User: The target is an RNase H family protein from Acetatifactor, possibly just one domain of it: MTVEIYIGSTLRGSAKGIGKGMYIMRARLADGRVHERMAAVEMDGATESRLALYCLRDSLARFQYSCDVRVHTECTYVAAAINSRWPEAWRENGWTTGRRSKVKDSGLWRDILWHLEDTGHTLQAVAGKHEFSFWMRANLPRLYAPRDIFGEVAGEALNPVGDRIGGHPEMCRHGED

The starting design is a 74-residue minibinder: GIELKKEGDLYAIILKEDGEEHVLAKLTDYDTAARIFANLARFVEENPDMSYNDAFQEVIEKHFDEVAEEEANQ

Structure prediction before any mutation:
Amino acid sequence: MTVEIYIGSTLRGSAKGIGKGMYIMRARLADGRVHERMAAVEMDGATESRLALYCLRDSLARFQYSCDVRVHTECTYVAAAINSRWPEAWRENGWTTGRRSKVKDSGLWRDILWHLEDTGHTLQAVAGKHEFSFWMRANLPRLYAPRDIFGEVAGEALNPVGDRIGGHPEMCRHGED
Amino acid sequence: GIELKKEGDLYAIILKEDGEEHVLAKLTDYDTAARIFANLARFVEENPDMSYNDAFQEVIEKHFDEVAEEEANQ
């Protein structure tokens, strides 16, 4: 089963600041039903890539069953890393790059790899604008997003806007909790 | 070698080595894909001892920072 994860954020590039990230998960069940879920987070000390990775980790933690996952993000760094399998190589090198520099956000990458391997997901990425990019850019600054203290999502609080996007919730609940 | 290929509505940067294909990136925007592809091709030509995967890391890190700076100046 293929699940699409669409990510957006309020930050661009590597400069740190206060920012929001969000994702929409969409799964098409074998019987043709569509299941959608969304969540948002606000984070201090964030970058574009950190917000994208946080959203990816949180979304992957929602699955109970092995899926073929496609992630859509404007963050070219995250998308390239996924498709080129840089995190797997970094882990083998003690979370250092080929230049022996420490990998930024290695904790998030480690958790992402753990979720993929624990549940047996496949993961691929598409870089660039996606069908929700415009909507997320226009609306994410105004959405309620739980504050992430010290880089963690405050509990499992989710943005209630997810009920307005549609889809059947049962697939995500089968893959979560 | 590397190839820029249209696959449906996406643009893929593909590495072909030893009879195998590896997708390095899939992008929705042609101009972005073409920019990354050209930078990768030039970087590899200038650094022939570097693997394509390591070269791609260098190219993407630079691209990511350049795009963010360009958008901030618009």

Where does it sit?

Advisor: The binder's third strand makes backbone hydrogen bonds with the target's S84 and A127. Its second helix lies across the target's helical residues T76, Y77, A80 and W86 and reaches a loop bearing R12, G13 and S14. All structures and binding effects described here come from prediction rather than measurement. Each mutant is compared with the incumbent, the best design up to that point.

User: What does N53M do? The binder's N53, in the second helix, hydrogen-bonds to the target's W86.

Advisor: Predicted affinity increases, and this mutant becomes the incumbent. M53 rests against the target's S84 and W86, while the binder's E58 gains contact with target R99. A flexible nonpolar chain probably gains more by covering the tryptophan than the amide did by bonding to it.

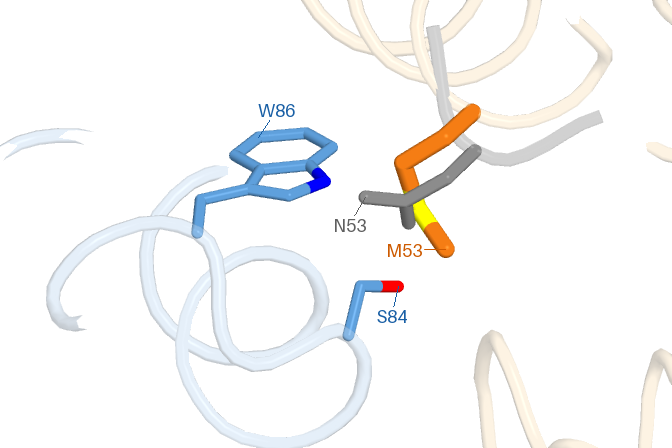
N53M beside target S84 and W86, with the old side chain gray, the new one orange and target residues blue. The close-ups each come from a single predicted structure, whose polar contacts are dashed; some don't hold up in repeat predictions, and the text doesn't count them.

User: And L10Q+V67I? L10, on the second strand, lies against target V126, and V67, in the second helix, grazes target R12.

Advisor: The pair is predicted to be very harmful, and the binder can no longer be placed reliably. A polar amide may be a poor partner for valine, though either replacement could be responsible.

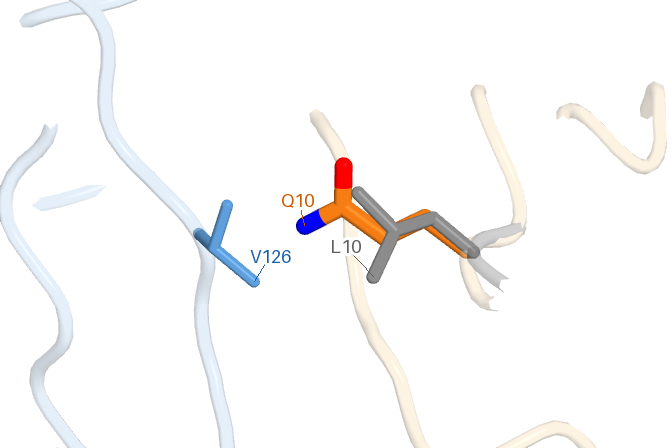
L10Q near target V126, with the mutant laid onto the earlier design's pose.

User: D65, in the second helix, hydrogen-bonds to target S14. How does D65S fare?

Advisor: Predicted affinity decreases sharply, with no dependable binding arrangement. Serine can also hydrogen-bond, but it is shorter and uncharged, so it may fail to hold the target loop as the carboxylate does.

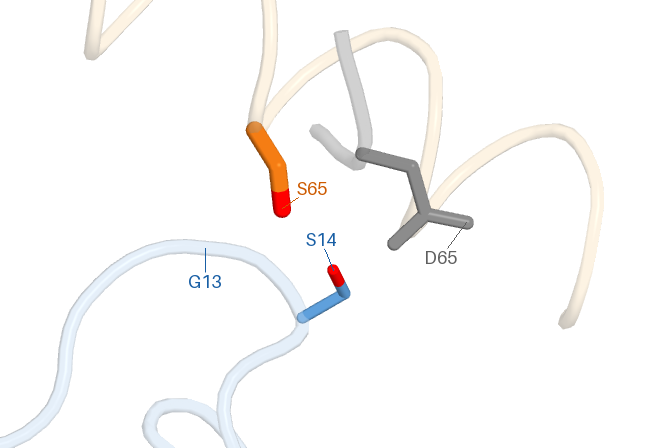
D65S with target G13 and S14.

User: What about Q57L+V67F? Q57, in the same helix, leans on target W86, and V67 skims target R12.

Advisor: This is computed to be strongly unfavorable. L57 still meets W86, and F67 only brushes target T76. The binder's M53 loses W86 and its H63 loses T76, which suggests a disturbed fit along the helix, without showing which replacement causes it.

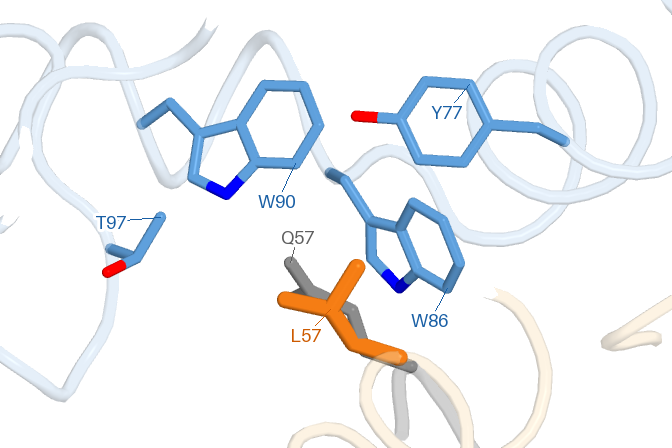
Q57L among target Y77, W86, W90 and T97.

User: Suppose L10, against target V126, is changed alone, as L10M?

Advisor: Predicted affinity decreases steeply. M10 still touches V126, and the binder's M53 slips off target S84, which hardly explains so large a drop. Leucine's branched shape may matter here as well as its hydrophobicity.

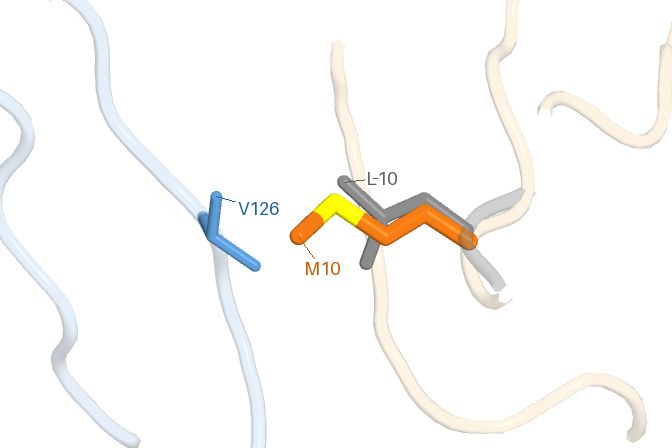
L10M next to target V126.

User: How about L24Y+F56L? The backbone of L24, on the third strand, bonds to target S84, and F56, in the second helix, covers target A80 and W86.

Advisor: The combination is predicted to be severely harmful, leaving the binder's position uncertain. Leucine may underfill the space beside W86, or tyrosine may crowd the strand; the effects cannot be separated.

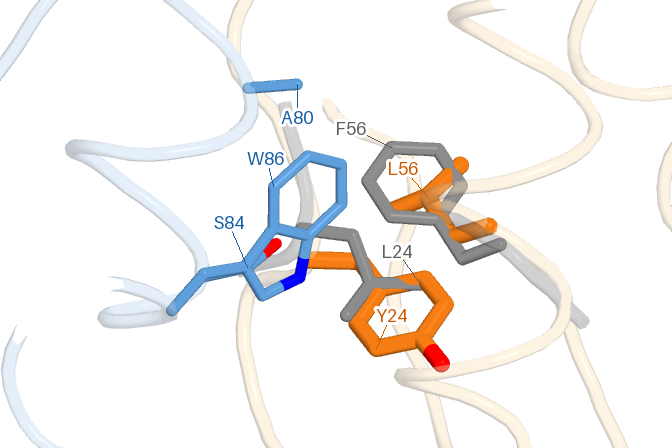
L24Y+F56L with target A80, S84 and W86, the mutant laid onto the earlier design's pose.

User: E61, in the second helix, lies along target Y77. What happens with E61D?

Advisor: It is computed to be highly unfavorable. The binder docks differently, with D61 touching target S14 and forming a salt bridge to target K104. Aspartate keeps the charge but is a methylene shorter, so the original arrangement probably depends on having enough hydrocarbon against the tyrosine ring.

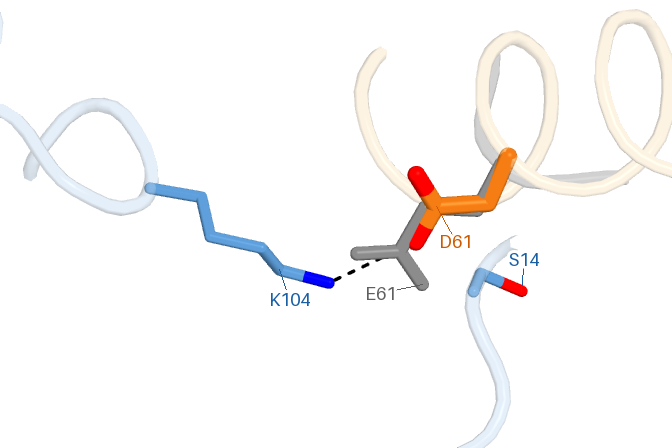
E61D with target S14 and K104, the old binder laid onto the new pose.

User: And E58Y? That helix glutamate touches target R99 and forms a salt bridge with it.

Advisor: Predicted affinity decreases. Y58 makes only glancing contact with R99. Aromatic rings can stack with arginine, but here the ring apparently cannot make up for the lost charge pair.

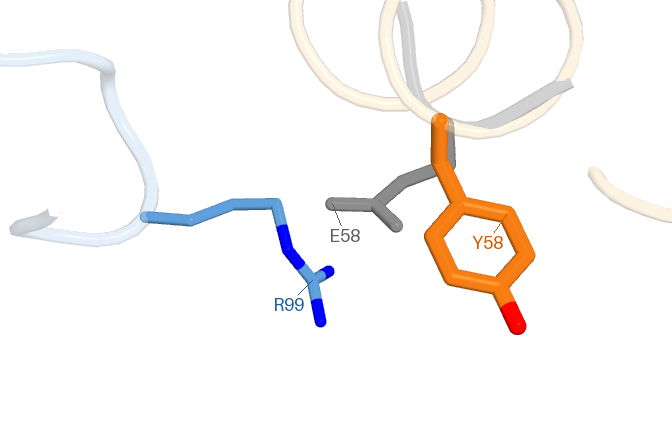
E58Y beside target R99.

User: V23, on the third strand, just brushes target N83 and S84. What does V23G do?

Advisor: It is predicted to be harmless, with no real gain, so the incumbent stays. G23 is just as marginal a contact. The binder's E61 gains a salt bridge to target R99, while its M53 loses target W86. The valine side chain seems to contribute little.

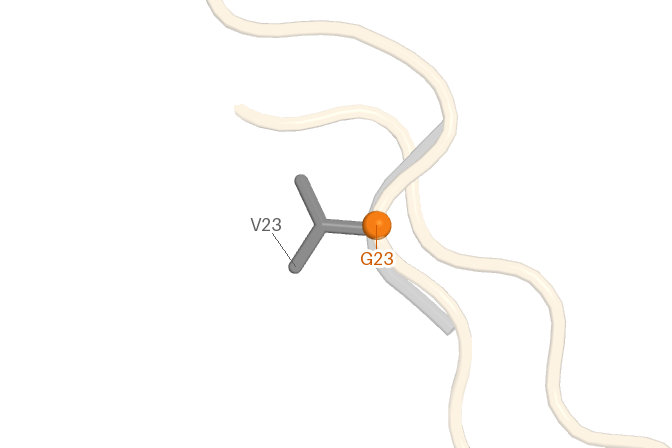
V23G, with no target residue close enough to be drawn.

User: A25, on the same strand, grazes target N83. How does A25T compare?

Advisor: The replacement is predicted to be helpful and joins N53M in the incumbent. T25 reaches target A80. Threonine's branched side chain suits strands, and its extra bulk probably fills a small gap against the target helix.

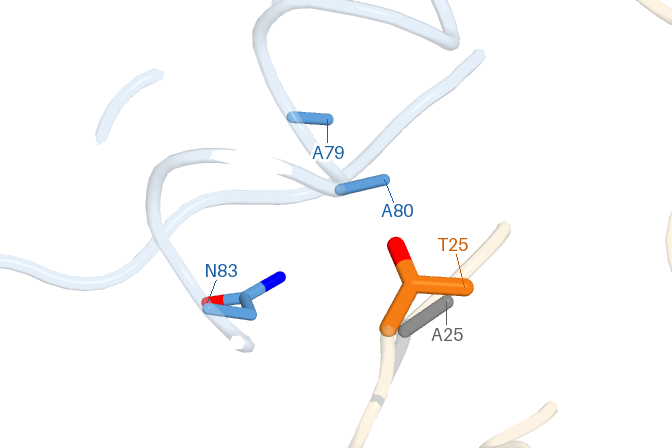
A25T with target A79, A80 and N83.

User: What of E61L+F64M? E61 contacts target Y77, and F64, a helical turn further on, touches target G13, S14, E48, C75 and Y77.

Advisor: Together they are computed to be favorable, and both are carried forward. L61 keeps Y77. M64 lies against G13 and Y77, and its backbone bonds to that of S14. The binder's V67 settles against target R12 and G13, and its A68 against G13, although its E71 loses a salt bridge to R12. Leucine offers the tyrosine a nonpolar surface, and flexible methionine may let the helix approach the loop, but neither can be credited alone.

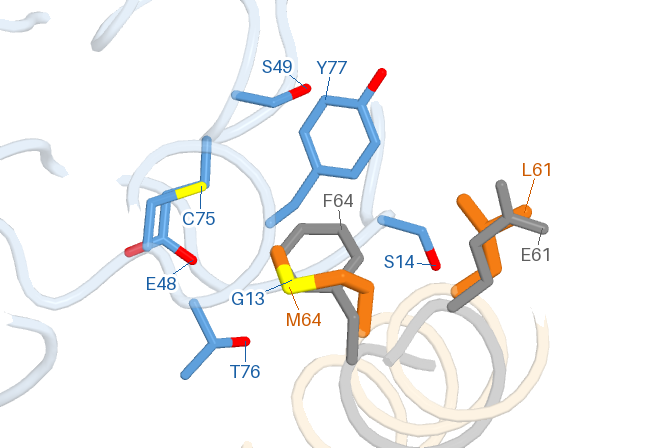
E61L+F64M with target G13, S14, E48, S49, C75, T76 and Y77.

User: F56 sits over target A80 and W86. What does F56W bring?

Advisor: Predicted affinity is essentially unchanged, so F56 stays. W56 keeps both partners and hydrogen-bonds to target S84, while the binder's T25 bonds to target N83. There seems to be room for a larger ring, but added hydrogen bonds need not pay, since polar groups give up water to make them.

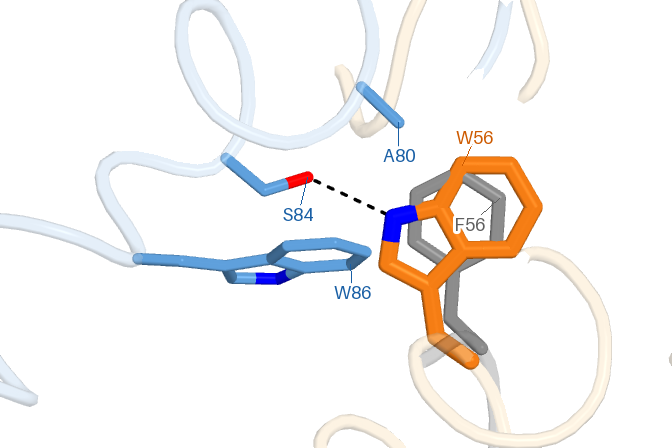
F56W with target A80, S84 and W86.

User: And L27D+M64L? L27, on the third strand, rests on target A127; M64 contacts target G13 and Y77 and bonds to the S14 backbone.

Advisor: Predicted affinity decreases greatly, and the binder shifts. D27 only skims target V126 and A127, and L64 meets target G13 and C75, losing Y77. The helix gains contacts with target R12 and S14, but the binder's L10 and T25 lose their partners, and its K26 loses the backbone bond to A127. A charge beside the nonpolar target strand plausibly loosens that pairing, though M64L may contribute.

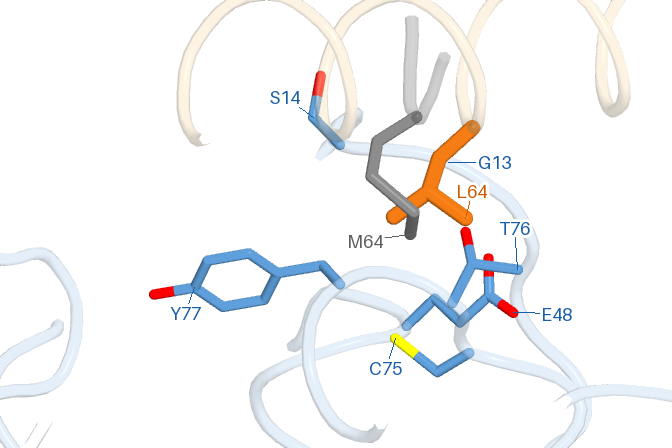
M64L with target G13, S14, E48, C75, T76 and Y77.

User: How does M53F+E71Y do? M53 touches target S84 and W86, while E71, late in the second helix, contacts target R12 and pairs with target R137.

Advisor: The pair is computed to be about neutral and is not kept. F53 meets target W86 and A89, and Y71 retains R12 without the salt bridge. Both positions may tolerate rings, or a gain at one may hide a loss at the other.

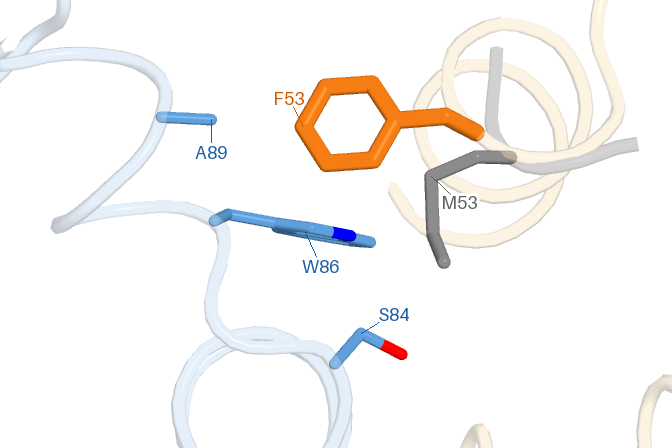
M53F with target S84, W86 and A89.

User: What about D65G+E71L? D65 bonds to target S14, and E71 engages target R12 and R137.

Advisor: This mutant is predicted to be very harmful, and no trustworthy complex emerges. Glycine removes the bonding side chain and tends to weaken helices. Given the D65S result, losing D65 could be enough, but the part played by E71L is unknown.

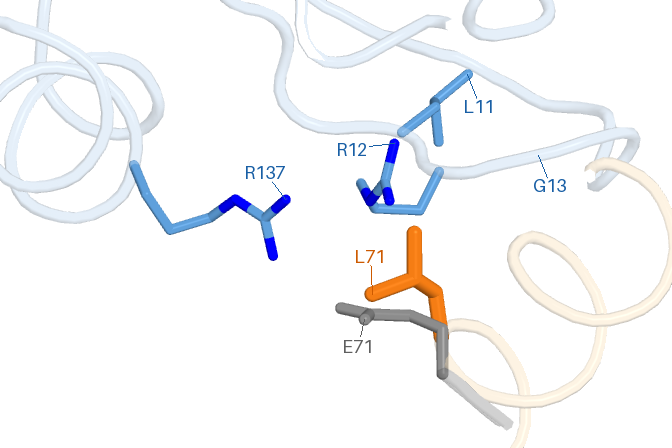
E71L with target L11, R12, G13 and R137, the mutant laid onto the earlier design's pose.

User: And T28V+F56Y? T28, in a loop, bonds backbone to backbone with target A127 and also to the backbone of target K129. F56 covers target A80 and W86.

Advisor: They are computed to be markedly unfavorable. V28 keeps the A127 bond but, lacking a hydroxyl, loses K129. Y56 keeps W86 but leaves A80. The helix gains contacts with target C75, T76 and S14, yet the binder's M64 loses its backbone bond and its V67 leaves the target loop. Either the missing hydroxyl at 28 or the added one at 56 could be the cause.

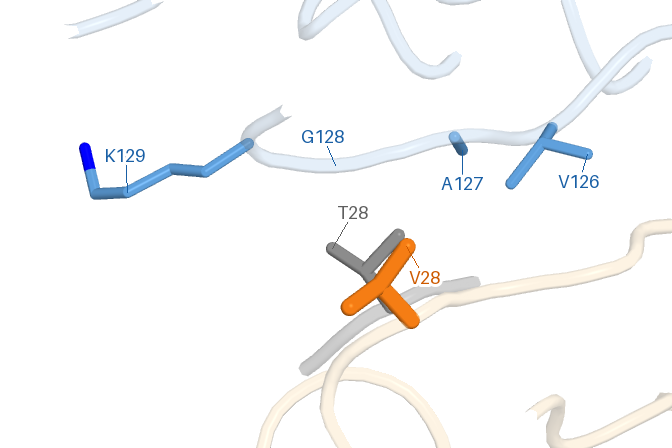
T28V with target V126, A127, G128 and K129.

User: Q57 lies against target W86. What does Q57W do by itself?

Advisor: Predicted affinity decreases drastically, and the model finds no convincing placement. An indole is probably too bulky for this spot, even with an aromatic partner nearby.

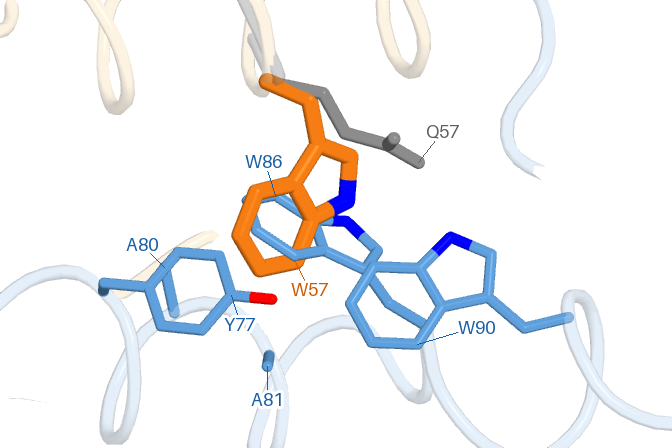
Q57W with target Y77, A80, A81, W86 and W90, the mutant laid onto the earlier design's pose.

User: I36, in the first helix, makes slight contact with target T76. How about I36S?

Advisor: It is predicted to be extremely harmful, with no reliable docked structure. So faint a contact does not explain that. Isoleucine may instead support the binder's own core, which a small polar serine would weaken.

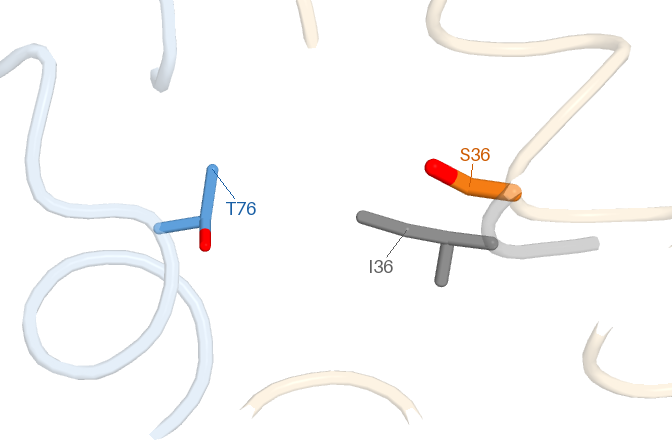
I36S near target T76.

User: Which design is best overall, and what does this target want?

Advisor: The best carries A25T+N53M+E61L+F64M. It is predicted to bind far better than the starting design, with a confidently modelled interface: GIELKKEGDLYAIILKEDGEEHVLTKLTDYDTAARIFANLARFVEENPDMSYMDAFQEVILKHMDEVAEEEANQ

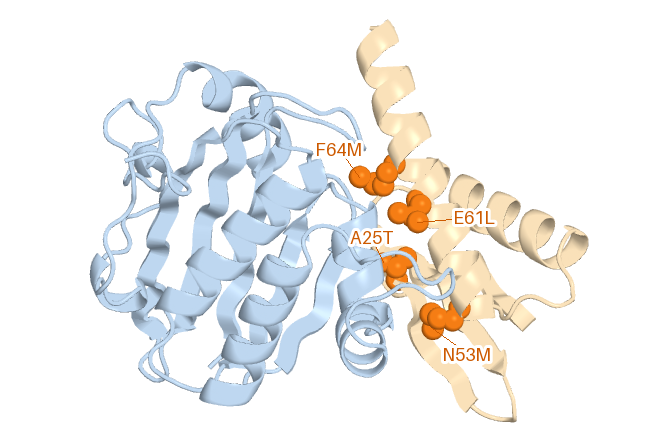
The final complex, with the target pale blue, the binder pale orange and side chains that differ from the start as orange spheres.

The predictions favor a largely nonpolar helix face over the target's Y77, A80 and W86. On the binder, that means methionine at 53, phenylalanine or tryptophan at 56, the original I60, and leucine at 61 together with methionine at 64. On the strands, they favor threonine at 25 against target A80 and leucine at 10 against target V126. They also favor keeping the K26 to T28 stretch paired with target A127, although L27 and T28 are changed only in double mutants.

Around that patch, the modelled interface prefers aspartate at binder position 65 for target S14 and glutamate at 58 for target R99. The changes to avoid are removing those carboxylates, shortening 61 to aspartate, putting tryptophan at 57 and making 36 small and polar. Even conservative swaps such as L10M can be costly in these predictions, and a residue with little target contact, such as I36, may still be needed.